Designing a minibinder against endoribonuclease YbeY

The starting design is an 85-residue minibinder that rests a helix, three strands and a loop against endoribonuclease YbeY from Bordetella parapertussis. All structures and binding effects described here are computed predictions, not measurements.

Target sequence: MATELSLSVQYGVADARLPRWRLRRWVQYALAGAAGDGHAGLAGAELGLRLVGLAEGRRLNREFRGRDYATNVLTFEYGTGPDGVARGDIVVCVPVLAREAREQRKTLLDHAAHLTVHGTLHALGYDHIKAGEARRMEALETVVLARMGIADPYLAA

Starting binder: MKEKVVLRITELTSDKGEIIRAARYENPISDNQILLYPLYKEAYEKHKKKGKWKARTYTKEFDTEEEAEELIKELIKEIEELLKQ

Folding the sequences together gives this model.
């Protein structure tokens, strides 16, 4: 059973390599992975995904996380309602994504897929703070990315 | 081309007549929606066992961002009042 997805893609910055259909596909893979990992009870997800530049990314990170720099991904988890629908917003900073892809010698698409899956799982309530939860989330990310033919982002560490 | 500003409203209603509402933009994400949703979640968590709850989602269109932001600010105030109870 596929989790029903309502995705609003918002372009604070444009990038021809990141069309709506590609972003939606990555989110759908993340939802399918979560369903197979014990989130099968979700009826759906209502998510926003916003692509931002350095200025907006820095402002949001400062205002909502207390850090005055642009980070790669910000997530806002709004919880799952009585209808079984998880809600959240994901903000991806495209210049930071591009820089990290170069630094890590990844294609932009592979790194963007990873960050989008990562943000989607966070929006569903996965946590990356405690070591056990981090390992569970990273393992799921790796499985999801492998299904898309993308190498394990944590292996080269 | 002139685009309407669209909010997606999530409305929770209980069998006791209580109503909790949140709103989010379909485009763009606003600071007030980021502030609203934690309050919405807290209000629901506080009241969820006091009755049976249903959710519905619908959209509302506005001519301006200012009008849409006014609604989000009203919802924040409504939830803050509910949290005092």

The binder's first helix lays I34 against target F64 and F76, and Y37 and K41 against target Y78. Binder R24, on the second strand, forms a salt bridge with target D89, while the following loop hydrogen-bonds to target S8 and Q10. Binder L12, Y44, W53 and A55 gather around P82 in a target loop. Each variant is made from, and compared with, the best design so far, called the template.

Problem: What does I34W do to binding?

Solution: It weakens predicted binding. The helix isoleucine fits against target F64 and F76, whereas tryptophan leaves F64 and reaches target R50, D89 and V91. The binder shifts, and its R8 and T10 lose their hydrogen bonds to the target, suggesting that the ring is too bulky for the original fit.

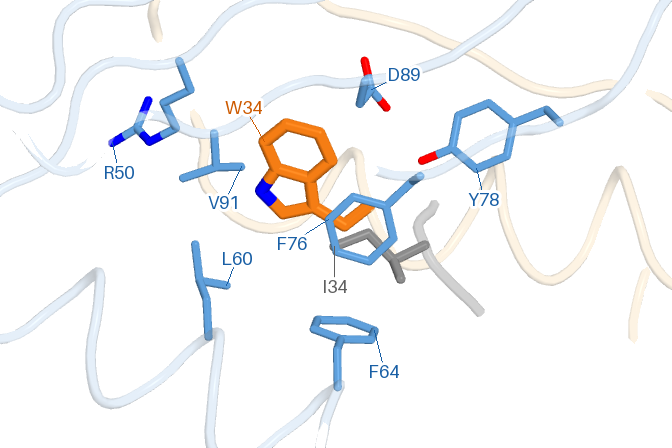
I34W near target R50, F64, F76 and D89, with the old side chain gray, the new one orange and target residues blue. The close-ups each come from a single predicted structure, whose polar contacts are dashed; a bond that most other predictions lack is treated as absent in the text.

Problem: Does P38L do anything to binding at all?

Solution: Yes, it is predicted to strengthen it. Proline at this helix position has no lasting target contact, while leucine reaches target F64 and Y78. Binder K41 also gains contact with target E77, although binder L35 leaves F64. Covering aromatic surface probably helps, as may removing a proline from a helix. P38L joins the template.

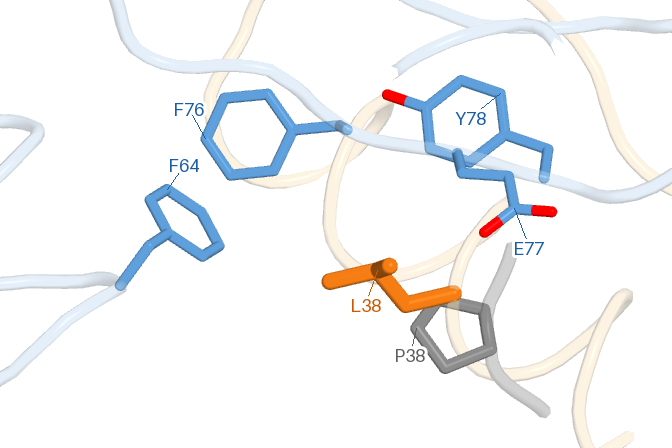
P38L beside target F64, F76, E77 and Y78.

Problem: Does binding get worse or better with R24Q?

Solution: Worse, the prediction says. The strand arginine lies against target E46, hydrogen-bonds to the backbone of target G88 and pairs with target D89. Glutamine manages only a hydrogen bond to D89, so this acidic patch seems to want arginine's charge and reach.

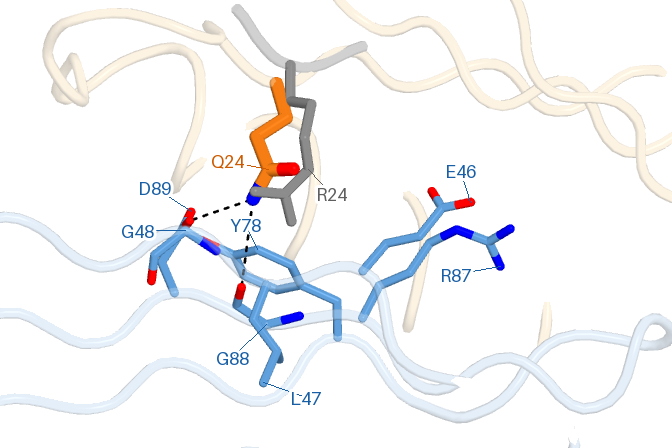
R24Q among target E46, Y78, G88 and D89.

Problem: Would dropping Y44F from the panel mean missing a better binder?

Solution: No, it is expected to bind about the same, and Y44 stays. Either ring reaches from the helix to target G81 and P82, so the hydroxyl appears dispensable.

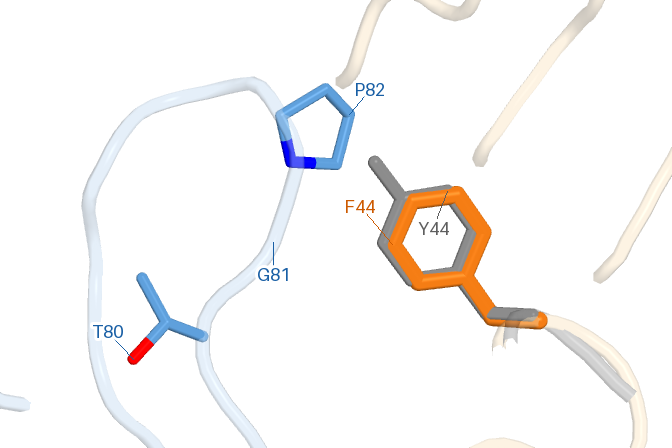
Y44F beside target T80, G81 and P82.

Problem: Should the K41R variant bind worse than the template?

Solution: No, modelled binding is about the same. Both helix side chains rest on target E77 and Y78 and form a salt bridge with E77. Arginine adds a hydrogen bond to that glutamate's backbone without evident benefit, and lysine is retained.

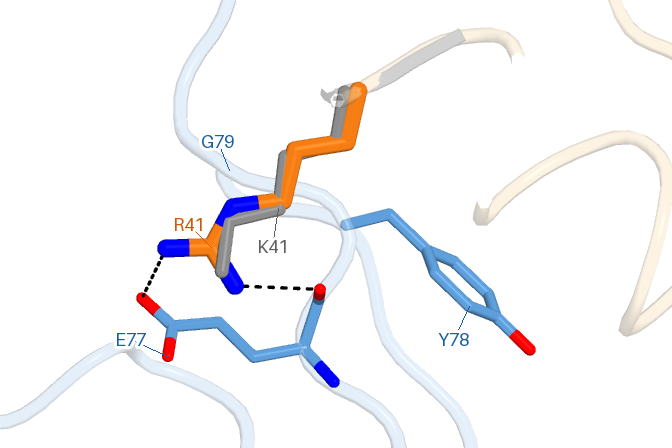
K41R beside target E77, Y78 and G79.

Problem: What does Y37F do to binding?

Solution: Nothing notable; predicted binding holds steady. Phenylalanine preserves this helix position's contacts with target Y78 and R87, suggesting that the hydroxyl contributes little. The template is unchanged.

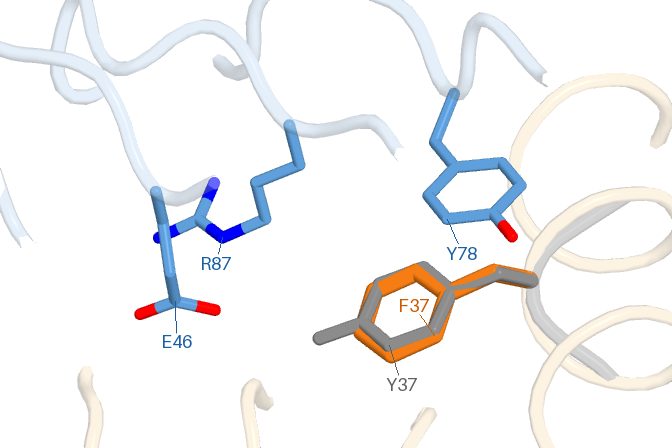
Y37F near target E46, Y78 and R87.

Problem: Does I29K+I34K affect binding at all?

Solution: Yes, it greatly weakens predicted binding. Loop residue I29 gives up target Q10, G48, R50 and D89, its replacement only grazing target E63 and F64. In the helix, K34 loses the contacts with target F64 and F76 and sits near the like charge of target R65, with the whole binder displaced. Charging two hydrophobic contact points probably causes the damage, though their shares cannot be separated.

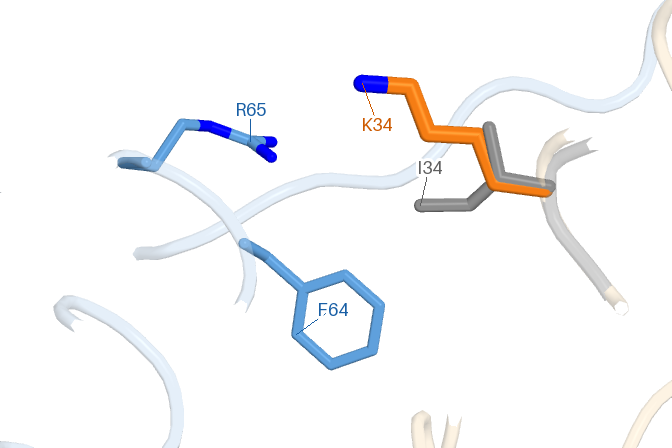
I34K near target F64 and R65, with the old binder laid onto the new pose.

Problem: Is binding worse or better with Y37M?

Solution: Better, by prediction. Tyrosine touches target Y78 and R87, while methionine keeps only Y78, and binder R24 gains a hydrogen bond to the backbone of target E46. Since phenylalanine makes no difference here, trading a rigid ring for a flexible chain may be what lets the neighbours settle. Y37M is carried forward.

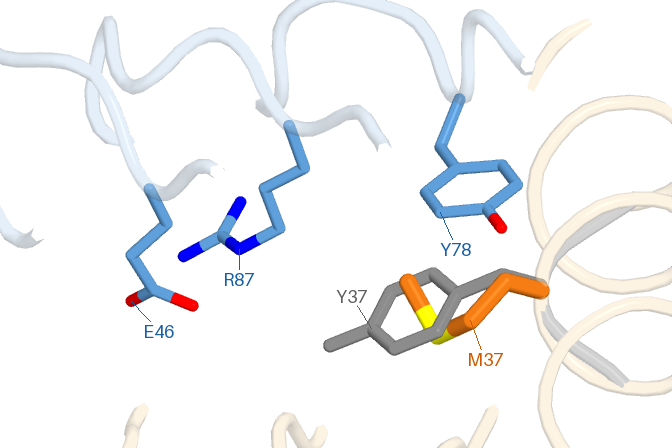
Y37M near target E46, Y78 and R87.

Problem: If we set Y44N aside, do we miss a better binder?

Solution: No, computed binding declines. Asparagine hydrogen-bonds to the backbone of target T80 but surrenders the ring's contacts with target G81 and P82, and binder A55 also loses P82. Given that phenylalanine is tolerated, the ring's broad surface seems worth more than the new bond.

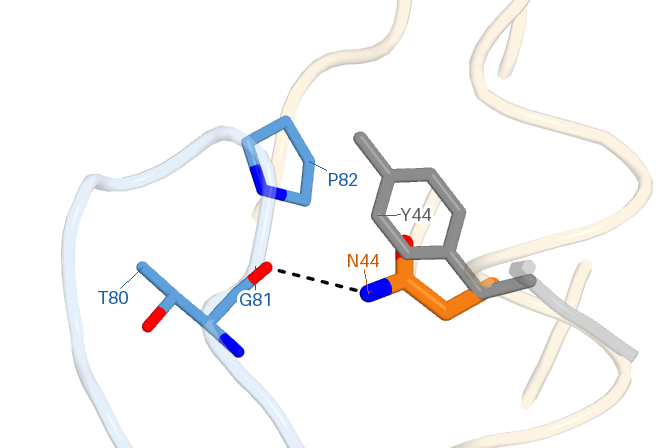
Y44N beside target T80, G81 and P82.

Problem: Should we expect E26D to bind worse than the template?

Solution: No, it is predicted to bind about equally. This loop residue hydrogen-bonds to target S8 through its own backbone, which presumably explains why a shorter side chain serves as well. E26 stays.

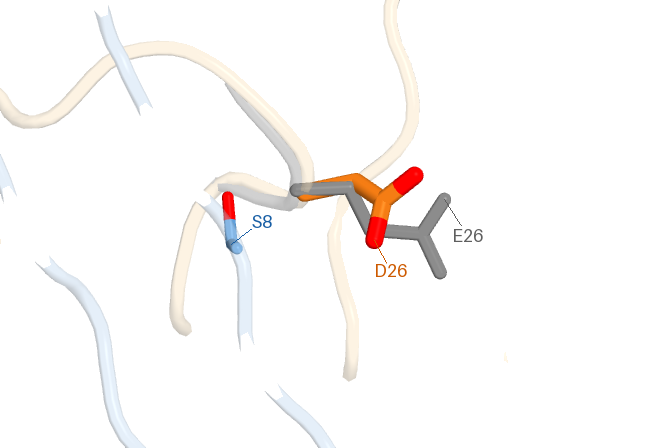
E26D beside target S8.

Problem: What does the binder edit D63E do to binding?

Solution: Nothing notable in the prediction. Neither aspartate nor glutamate makes a persistent target contact from this binder loop, and the edit is left behind.

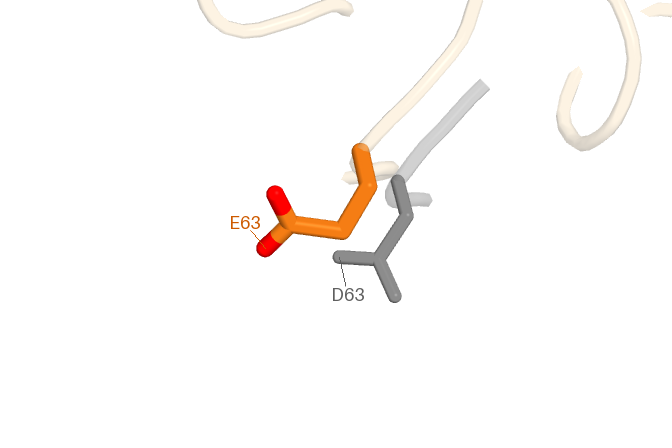
D63E on the binder, with no target residue close enough to draw.

Problem: Does M37I+A55I do anything to binding?

Solution: Yes, predicted binding falls sharply. Helix position 37 still touches target Y78, and strand position 55 still touches target P82 and D83. Elsewhere, binder L38 gains target F76, but binder R24 loses its salt bridge to target E46, binder E26 its bond to target S8, and binder I29 its contact with target D89. The branched isoleucines may strain the wider fit, but neither can be blamed alone.

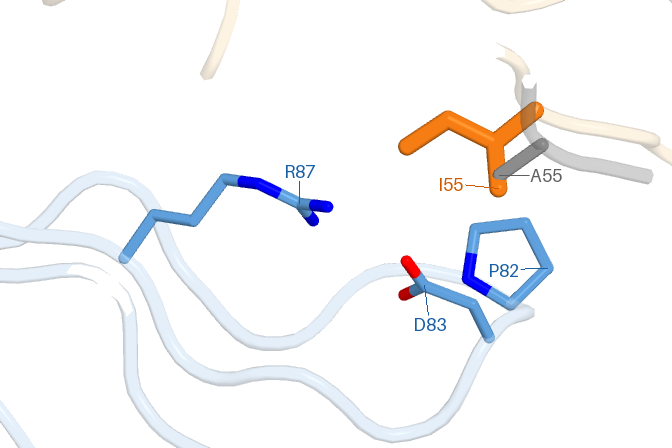
A55I beside target P82, D83 and R87.

Problem: Does W53R make binding worse or better?

Solution: Far worse, as modelled. Tryptophan on the third strand lies against target P82, which arginine scarcely reaches, and binder R24 loses its salt bridge to target E46. Aromatic faces pair well with proline rings, so losing that pairing is a plausible cause.

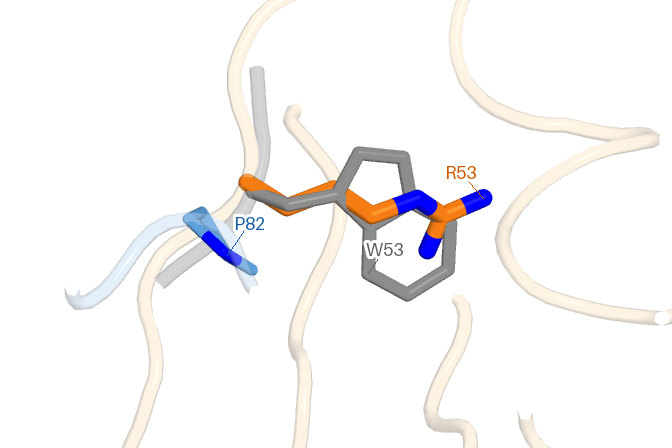
W53R beside target P82.

Problem: Would leaving out P28G+I29L mean missing a better binder?

Solution: Yes, it is predicted to bind better, and both loop edits enter the template. Position 28 only brushes the target before and after. Leucine keeps isoleucine's contacts with target R50 and D89 but loses those with target Q10, including a backbone hydrogen bond. Binder R24 gains packing against target E46, while binder A55 leaves target P82. These contacts do not clearly explain the gain, and neither edit is tested alone.

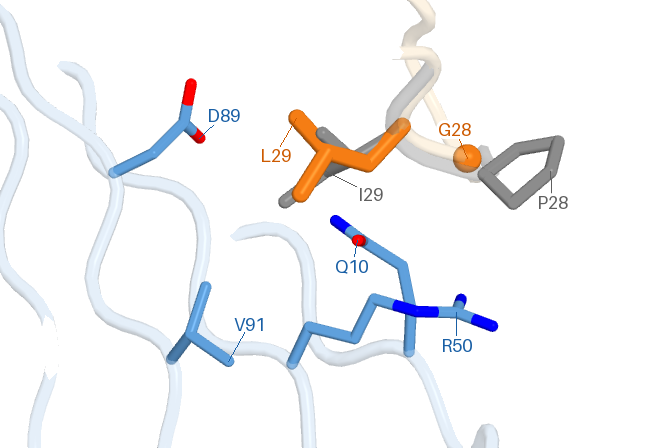
P28G+I29L near target Q10, R50, D89 and V91.

Problem: Should the L38K variant bind worse than the template?

Solution: No, computed binding is about the same. Leucine, which now touches only target Y78, gives way to a lysine near the positive target R65. That looks unfavorable, so the contacts leave the tolerance unexplained. L38 remains.

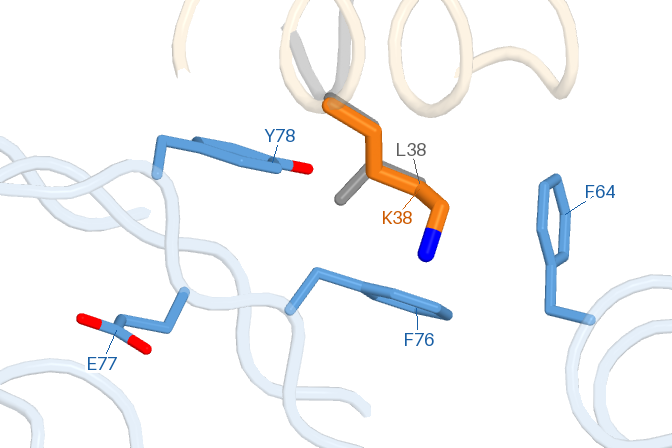
L38K near target F64, F76, E77 and Y78.

Problem: What does N27G+A55S do to binding?

Solution: Predicted binding holds steady. Loop position 27 merely skims target S8 and Q10 with either residue. Serine on the third strand keeps alanine's contact with target D83 and adds a hydrogen bond to it, but the pair brings no net gain and is not adopted.

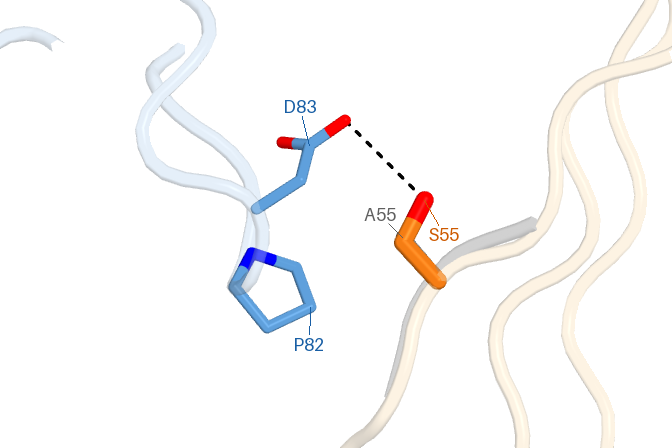
A55S beside target P82 and D83.

The best design overall carries P28G+I29L+Y37M+P38L. It is predicted to bind far better than the starting design, and its interface is modelled with confidence.

Final binder: MKEKVVLRITELTSDKGEIIRAARYENGLSDNQILLMLLYKEAYEKHKKKGKWKARTYTKEFDTEEEAEELIKELIKEIEELLKQ

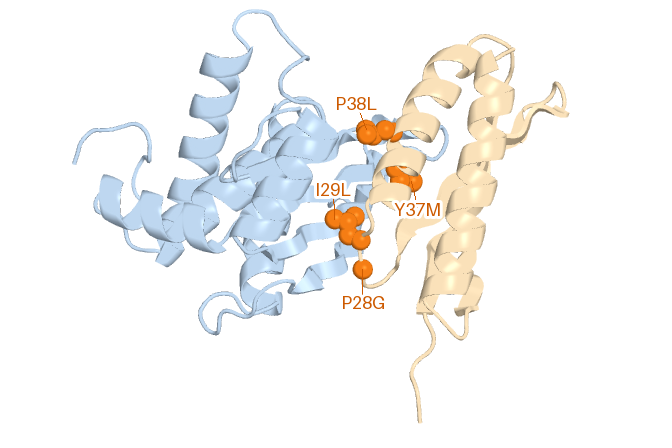
The final complex, with the target pale blue, the binder pale orange and side chains that differ from the start as orange spheres.

The predictions favor a binder that meets target F64, F76 and Y78 with moderately sized hydrophobic side chains on its helix: isoleucine at 34, methionine at 37 and leucine at 38, although lysine also serves at 38. Around target G81 and P82 they favor aromatic rings, with tyrosine or phenylalanine at binder position 44 and tryptophan at 53. The target's acidic residues are best met by positive charge: arginine at binder position 24 for target E46 and D89, and lysine or arginine at 41 for target E77. In the binder loop beside target R50 and D89, glycine at 28 and leucine at 29 are favored as a pair.

The predictions argue against tryptophan at binder position 34, lysines at 29 and 34 together, isoleucines at 37 and 55 together, and glutamine at 24. They also discourage trading either ring beside target P82 for a polar, nonaromatic side chain, even when the trade buys a hydrogen bond.